# Minibinder mutations against a DUF6894 domain-containing protein

The target was a DUF6894 domain-containing protein from Alphaproteobacteria.

Target sequence: MARYYLHLRDHSDETLDPEGVDLPDLDAVKEIALISARDILSADLQSGGLLDLRLRIDAEDRCGKVVHSLAFEDAFQTIPRAA

Starting binder sequence: SEAIRRLREFVDRAIERLREVPASELPEVAEEFIEEYEEIRRRAREESALTFIEQRMRIALGIPAERPGGRAARLASIRRLKQIKRELEEAERQ

Backbone model:
């Protein structure tokens, strides 16, 4: 168990996780990052349909080291209409 | 306008509070925010003053209460409120 902080970042701004969460391993960190990104994307679809794929979730340990980073474009897949 | 200023001040308080409260309290805090937003709208004598952000305010404040991703709800709310704050600040200048 270690404490991780799941920050929301893009090229110019950040929203920092003030509380963090205790997680048993890196697989749990990756799962929570994915759920977090998908929750935000779902709300953005309902809010006006603008998806900003420049966003990412940065999971940091308590020393501030990024141990996992998930870009929003990697949180889902699409099937293009014409390929 | 006075309605836009009051709403921007509310948004500032909401962002600050969302940074401080524990994730377990977020459902109650979200209900309080919606009630306070509704009162600001009711007091705003002018029906059109807040129309331009109505849907986004409701999405930003209507955080789902019981999901395992409650911490993501806090970050998403803060991000949306920051965007609304910029629009309110622009509106205050006009």
């Amino acid at each position: 168990m270690a404490r991780y902080y799941l920050h929301l970042r893009d090229h110019s701004d950040e929203t920092l996780d003030p509380e963090g969460v205790d997680l048993p391993d890196l697989d749990a960190v990756k799962e929570i990052a994915l759920i977090s990104a998908r929750d935000i994307l779902s709300a953005d679809l309902q809010s006006g349909g603008l998806l900003d794929l420049r966003l990412r979730i940065d999971a940091e340990d308590r020393c501030g080291k990024v141990v996992h980073s998930l870009a929003f474009e990697d949180a889902f897949q699409t099937i293009p209409r014409a390929a | 306008s006075e309605a836009i200023r009051r709403l921007r001040e509310f948004v500032d308080r909401a962002i600050e509070r969302l940074r401080e409260v524990p994730a377990s309290e977020l459902p109650e805090v979200a209900e309080e925010f919606i009630e306070e937003y509704e009162e600001i709208r009711r007091r705003a004598r002018e029906e059109s003053a807040l129309t331009f952000i109505e849907q986004r305010m409701r999405i930003a404040l209507g955080i789902p209460a019981e999901r395992p991703g409650g911490r993501a709800a806090r970050l998403a709310s803060i991000r949306r409120l920051k965007q609304i704050k910029r629009e309110l600040e622009e509106a205050e200048r006009q």

Every structure and binding outcome described here was computed, not measured.

## Ala23Glu, Ala72Ser and Arg74Asn

Binder Ala23 grazed target Glu19, Ala72 packed against target Ser36, and Arg74 lay against target Pro18 while forming a salt bridge with Glu19. Replacing all three was predicted to impair binding, and the mutant was not carried forward. No reliable pose emerged. Removing a positive charge and adding a negative one near Glu19 may have hurt, but the mutations were not separated.

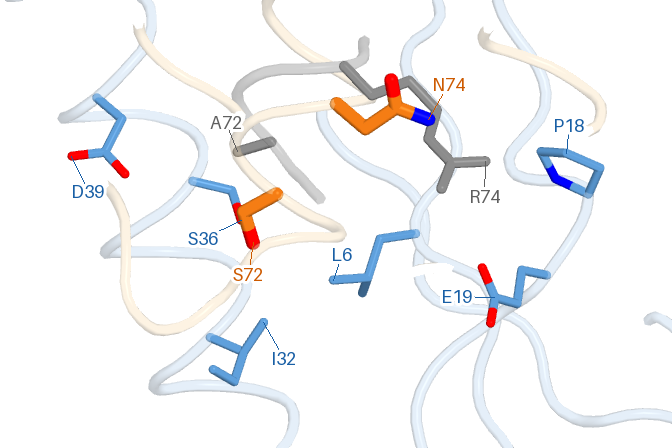
Ala72Ser and Arg74Asn near target Pro18, Glu19 and Ser36, with old side chains gray, new ones orange and target residues blue. Each close-up shows one of several predicted models, with close polar atoms joined by dashes; the text follows the consensus of the predictions, so the two can differ.

## Arg67Ser, Arg71Tyr and Arg79Glu

These binder arginines formed salt bridges with target Asp39, Asp17 and Asp44, respectively. Arg71 also contacted target Gly20 and Val21, and Arg79 target Leu8 and Leu55. The mutant was a poorer predicted binder than the starting design and could not be placed with confidence. Losing so much positive charge against an acidic surface was a plausible collective cause.

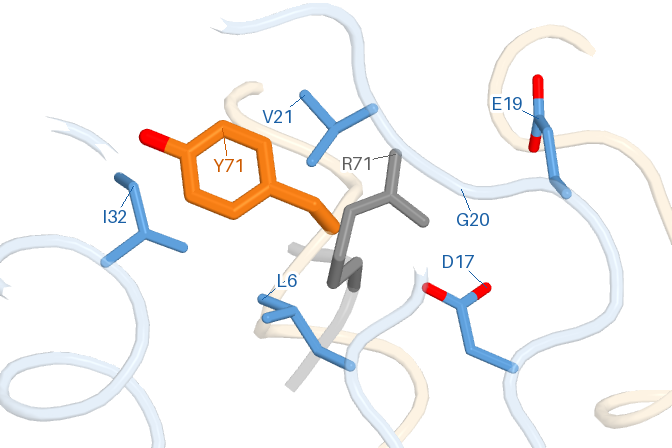
Arg71Tyr near target Asp17, Gly20 and Val21.

## Arg71His

Besides pairing with target Asp17, the binder's loop residue Arg71 hydrogen-bonded to the Gly20 backbone and packed against Gly20 and Val21. Histidine left predicted binding about the same, so the starting design remained the current lead. The ring kept that hydrogen bond and lay against target Asp17, Glu19, Gly20 and Val21, perhaps compensating for the lost salt bridge.

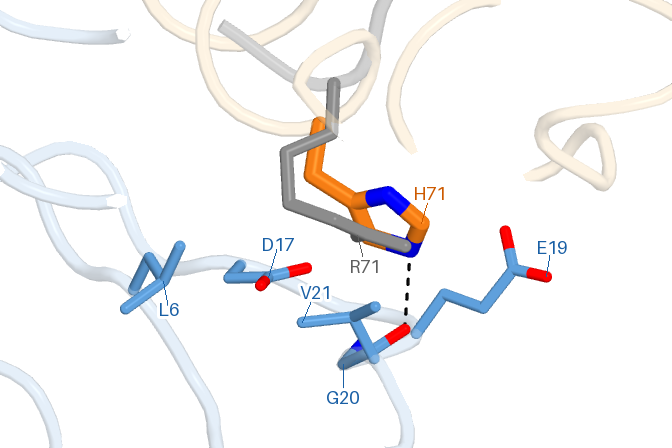
Arg71His beside target Asp17, Glu19, Gly20 and Val21.

## Ala23Ser, Gly70Ser and Ala76Glu

In the binder, Ala23 of helix 2 only brushed target Glu19, Gly70 in the loop had no steady contact, and Ala76 of helix 5 rested on target Ile40. The predicted effect was strongly positive, and this mutant became the current lead.

Ser23 hydrogen-bonded to target Glu19 through backbone and side chain, Ser70 bonded to target Asp39, and Glu76 kept the Ile40 packing. Binder Arg80 and Lys82 gained hydrogen bonds to target Ser47 and Thr15, while Arg71 lost its bond to Gly20. Small hydroxyl side chains suit exposed carboxylates, though this mutant alone could not apportion the credit.

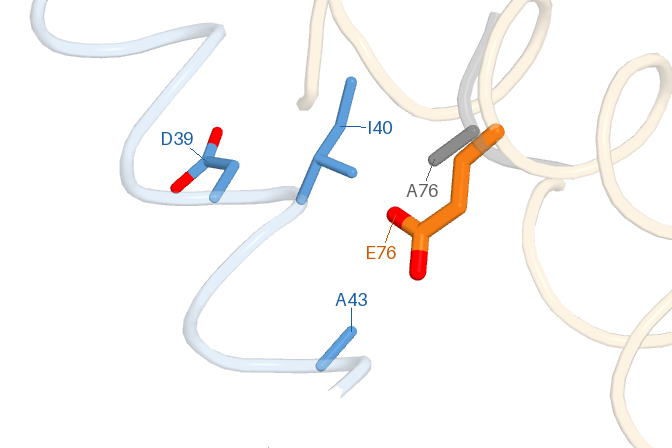
Ala76Glu near target Asp39, Ile40 and Ala43.

## Ser70Gly

This reversion removed the binder hydroxyl that bonded to target Asp39. It was predicted to impair binding severely, so Ser70 stayed. Glycine made no steady contact, and binder Lys82 lost its bond to target Thr15. Serine probably helped by gripping Asp39, and perhaps by making the loop less flexible.

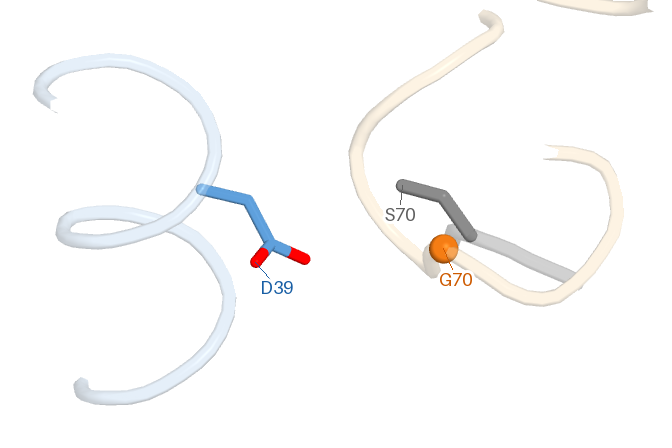
Ser70Gly beside target Asp39.

## Arg67Leu

In the current lead, binder Arg67 no longer made its original salt bridge and only skimmed target Asp39 and Ala43. The leucine mutant was a better predicted binder and took over as lead. Leu67 touched those residues just as lightly, but binder Ser70 now packed against Asp39 and Arg71 regained its bond to the target's Gly20 backbone. The benefit may have come from a better-seated loop.

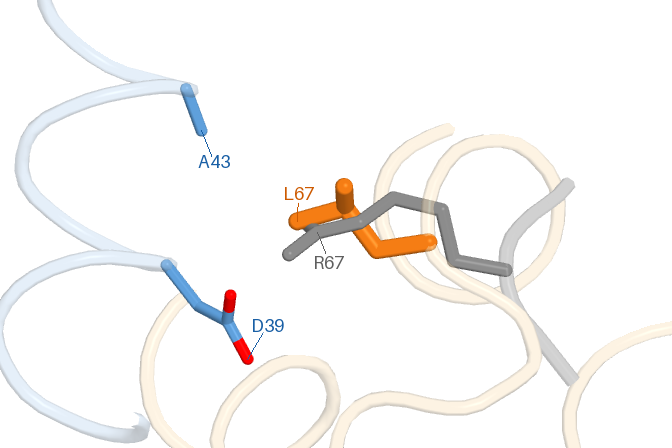
Arg67Leu near target Asp39 and Ala43.

## Leu75Asn

Leu75, on binder helix 5, packed against Leu8 in a target strand and Thr15 in a target loop. Asparagine had a large negative predicted effect and was rejected. No dependable pose was found, but a shorter, polar side chain would be expected to cover this nonpolar patch poorly.

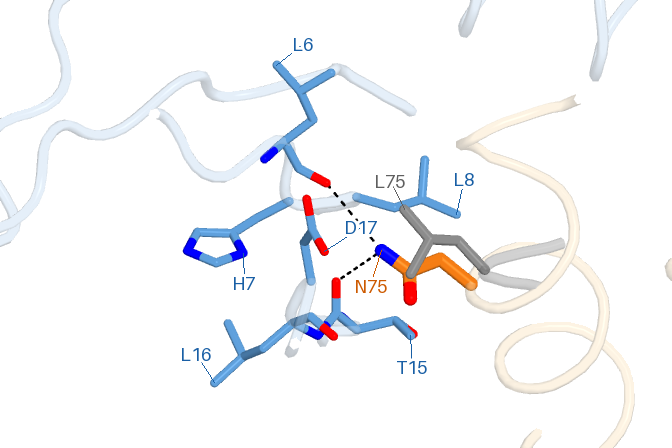
Leu75Asn among target Leu6, Leu8, Thr15 and Asp17.

## Ala65Leu

Ala65, on binder helix 4, had no consistent contact with the target. Leucine was predicted to improve binding and joined the current lead. It made no steady contact either, although nearby Leu67 now packed against target Asp39. The contacts did not fully explain the gain, which may have come from support for the adjoining loop.

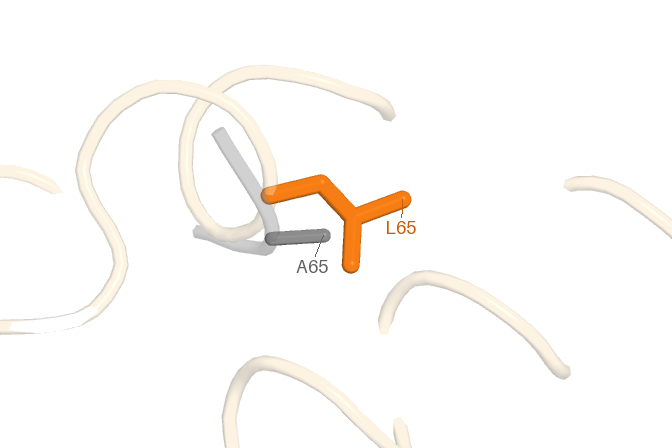
Ala65Leu, with no target residue near enough to be drawn.

## Ile59Ala

Ile59, also on binder helix 4, packed against target Ser47. The alanine mutant was a much poorer predicted binder, and isoleucine was retained. Ala59 hardly reached Ser47, and a new contact between binder Leu75 and target Asp17 did not compensate. The larger side chain seemed necessary to span the gap.

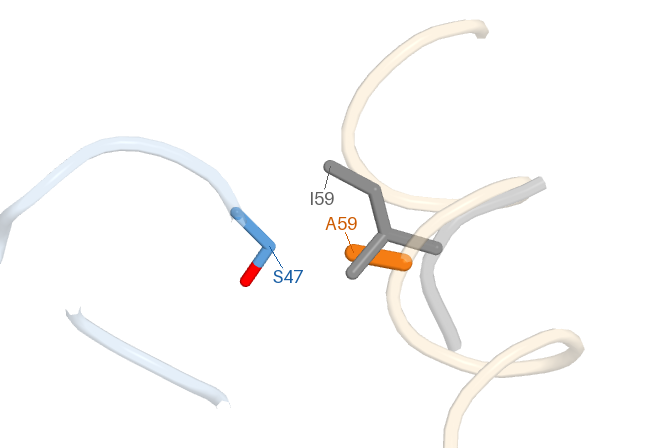
Ile59Ala opposite target Ser47.

## Leu75Tyr

This mutation put an aromatic ring where binder Leu75 met target Leu8 and Thr15. The predicted effect was strongly negative, leaving the lead unchanged. Tyr75 kept those contacts, reached target Ile40 and hydrogen-bonded to the Leu6 backbone. Its neighbors shifted, however: among other changes, binder Leu67 left target Asp39, Arg71 lost its Gly20 bond and Ala72 left Ser36. Together with the asparagine result, this suggested a site needing both nonpolar character and modest size.

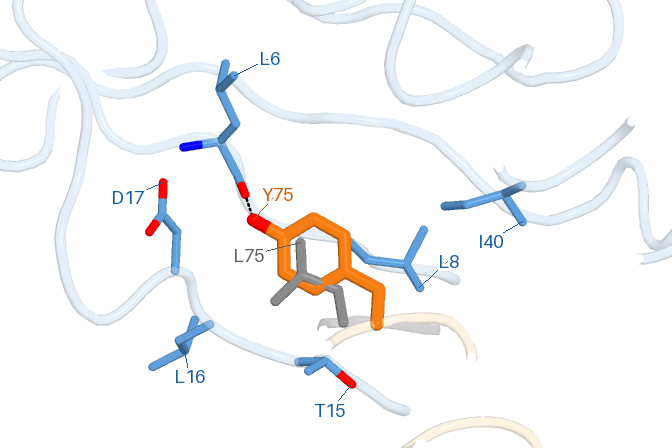
Leu75Tyr among target Leu6, Leu8, Thr15 and Ile40.

## Leu67Phe, Glu76Ser and Arg79Met

Binder Leu67 packed against target Asp39, and Glu76 against Ile40, close to the like-charged Asp44. Arg79 paired with Asp44 while lying on target Leu8 and Leu55. Together the mutations were predicted to impair binding greatly, and none was kept.

Phe67 moved to target Ser42 and Ala43. Ser76 and Met79 preserved the packing at their positions, but Met79 could not form the salt bridge. That loss may have outweighed any relief of repulsion at position 76, though the phenylalanine could also have contributed.

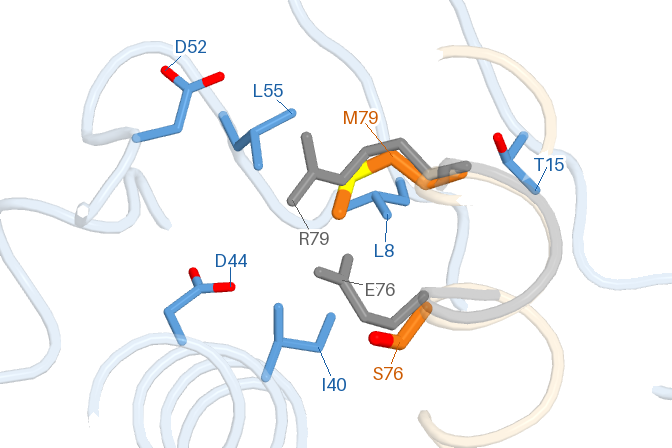
Arg79Met and Glu76Ser near target Leu8, Ile40, Asp44 and Leu55.

## Leu67Tyr

Here only binder Leu67, resting on target Asp39, was replaced. The mutant was a poorer predicted binder than the current lead. Like phenylalanine, tyrosine packed against target Ala43 and gave up Asp39, suggesting that an aromatic ring could not sit where leucine did.

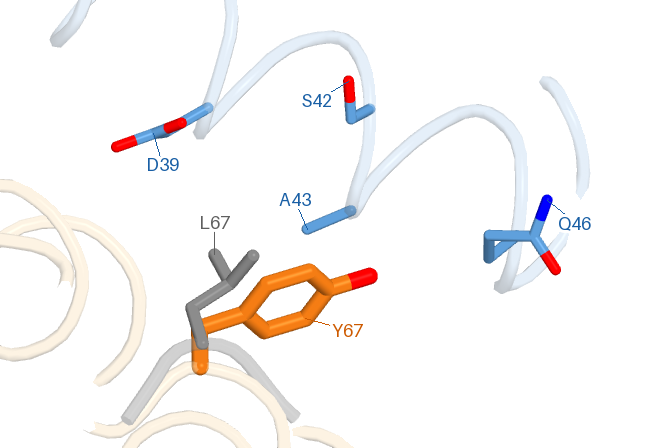
Leu67Tyr near target Asp39, Ser42 and Ala43.

## Ser23Pro, Leu67Arg and Ser70Gly

Binder Ser23 hydrogen-bonded to target Glu19, while Leu67 and Ser70 both engaged target Asp39. The combination had a strongly negative predicted effect and was dropped. It yielded no trustworthy pose. Arg67 and Gly70 had each fared worse in single comparisons, and proline lacks both a hydroxyl and a backbone NH to offer Glu19, although its own share was unknown.

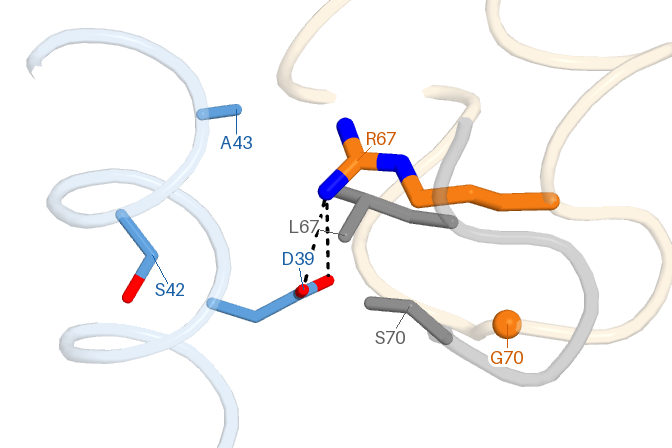
Leu67Arg and Ser70Gly near target Asp39, Ser42 and Ala43.

## Ala72His

Ala72, on binder helix 5, lay against Ser36 and Ile40 of the target helix. Histidine was predicted to impair binding sharply, so alanine stayed. No confident placement was obtained, possibly because the ring could not fit between the helices. The earlier, unsuccessful mutant containing Ser72 was also compatible with a snug, nonpolar site.

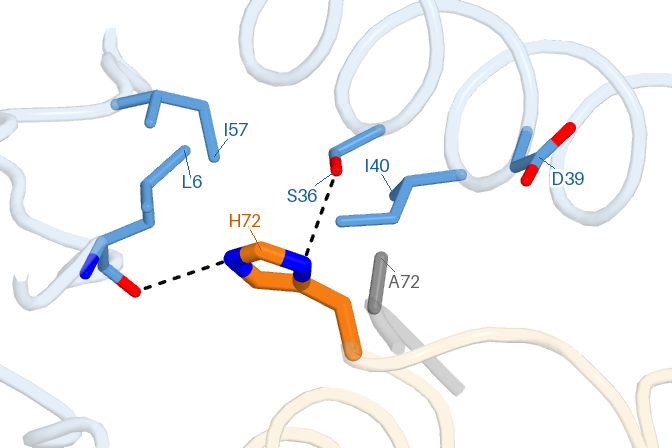
Ala72His near target Ser36, Asp39 and Ile40.

## Arg86Leu

Arg86, farther along binder helix 5, made only glancing contact with target Asp13. The predicted effect of leucine was essentially neutral, and it was not adopted. Leu86 had no steady contact, consistent with a position at the margin of the interface.

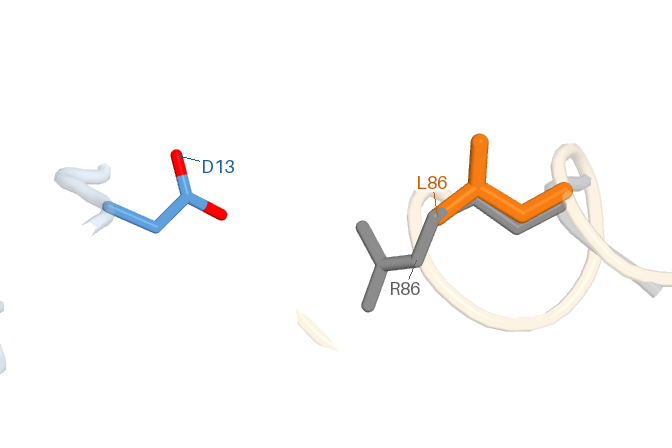
Arg86Leu near target Asp13.

## Leu67Glu

This mutation introduced a carboxylate where binder Leu67 packed against target Asp39. It produced a far poorer predicted binder, and leucine remained. Glu67 sat close to Asp39, making charge repulsion the likely cause. New hydrogen bonds from binder Glu76 and Arg80 to the target backbone did not offset it.

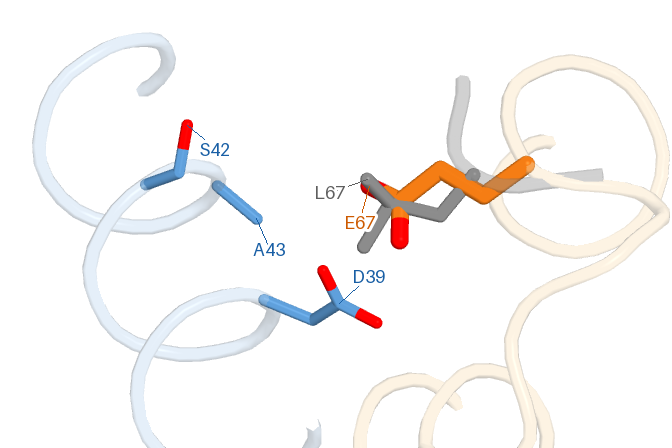
Leu67Glu near target Asp39, Ser42 and Ala43.

## Ser23Thr

Binder Ser23 held target Glu19 through its backbone and hydroxyl. With threonine, predicted binding was little changed, and the current lead stood. Thr23 made the same hydrogen bonds, so the extra methyl group appeared to be tolerated.

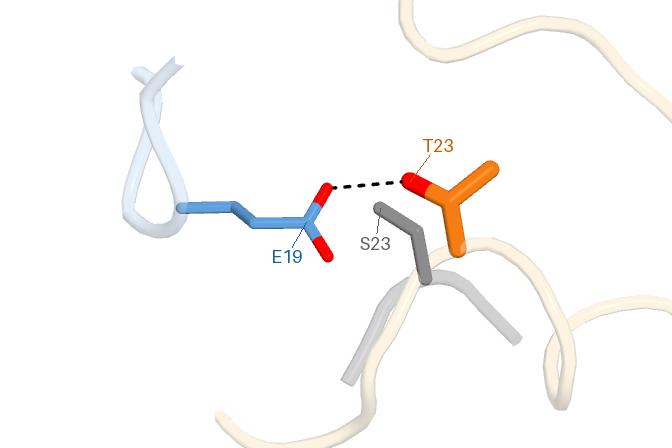
Ser23Thr beside target Glu19.

## The best design

The best design carried Ala23Ser, Ala65Leu, Arg67Leu, Gly70Ser and Ala76Glu. It was a much better predicted binder than the starting design, and its interface was modelled with confidence.

Final binder sequence: SEAIRRLREFVDRAIERLREVPSSELPEVAEEFIEEYEEIRRRAREESALTFIEQRMRIALGIPLELPGSRAARLESIRRLKQIKRELEEAERQ

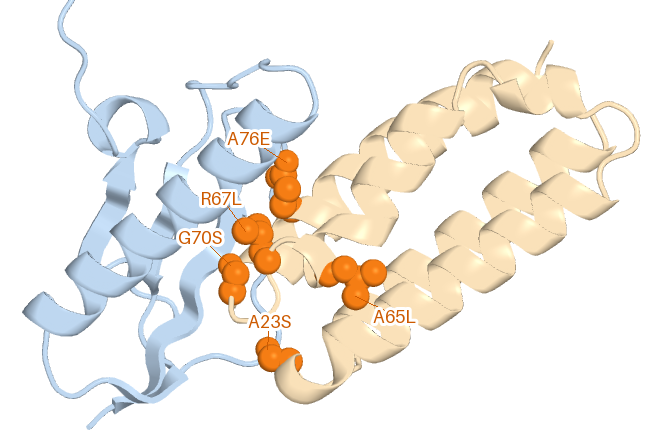
The final complex, with the target pale blue, the binder pale orange and side chains that differ from the start shown as orange spheres.

## What the target wants from a binder

The predictions favored well-fitted nonpolar side chains surrounded by partners for the target's acidic residues. Binder helix 5 and the loop before it carried most of the interface. Single mutations supported a small Ala72 against target Ser36 and Ile40, Leu75 against Leu8 and Thr15, and Ile59 against Ser47. At target Asp39, the preferred arrangement was a hydroxyl at binder position 70 and leucine at 67, perhaps supported by Leu65.

Binder Arg74 paired with target Glu19, Arg79 and Arg80 with Asp44, and Lys82 with Asp13, although none was tested alone. Nor was the value of Glu76 isolated. Serine or threonine served at position 23, arginine or histidine at 71, and arginine or leucine at 86.

The predictions argued against glycine at 70, a bulky residue at 72, shortening at 59, a polar or aromatic replacement at 75, and an acidic or aromatic residue at 67. Extra contacts from one side chain did not pay when its neighbors lost theirs.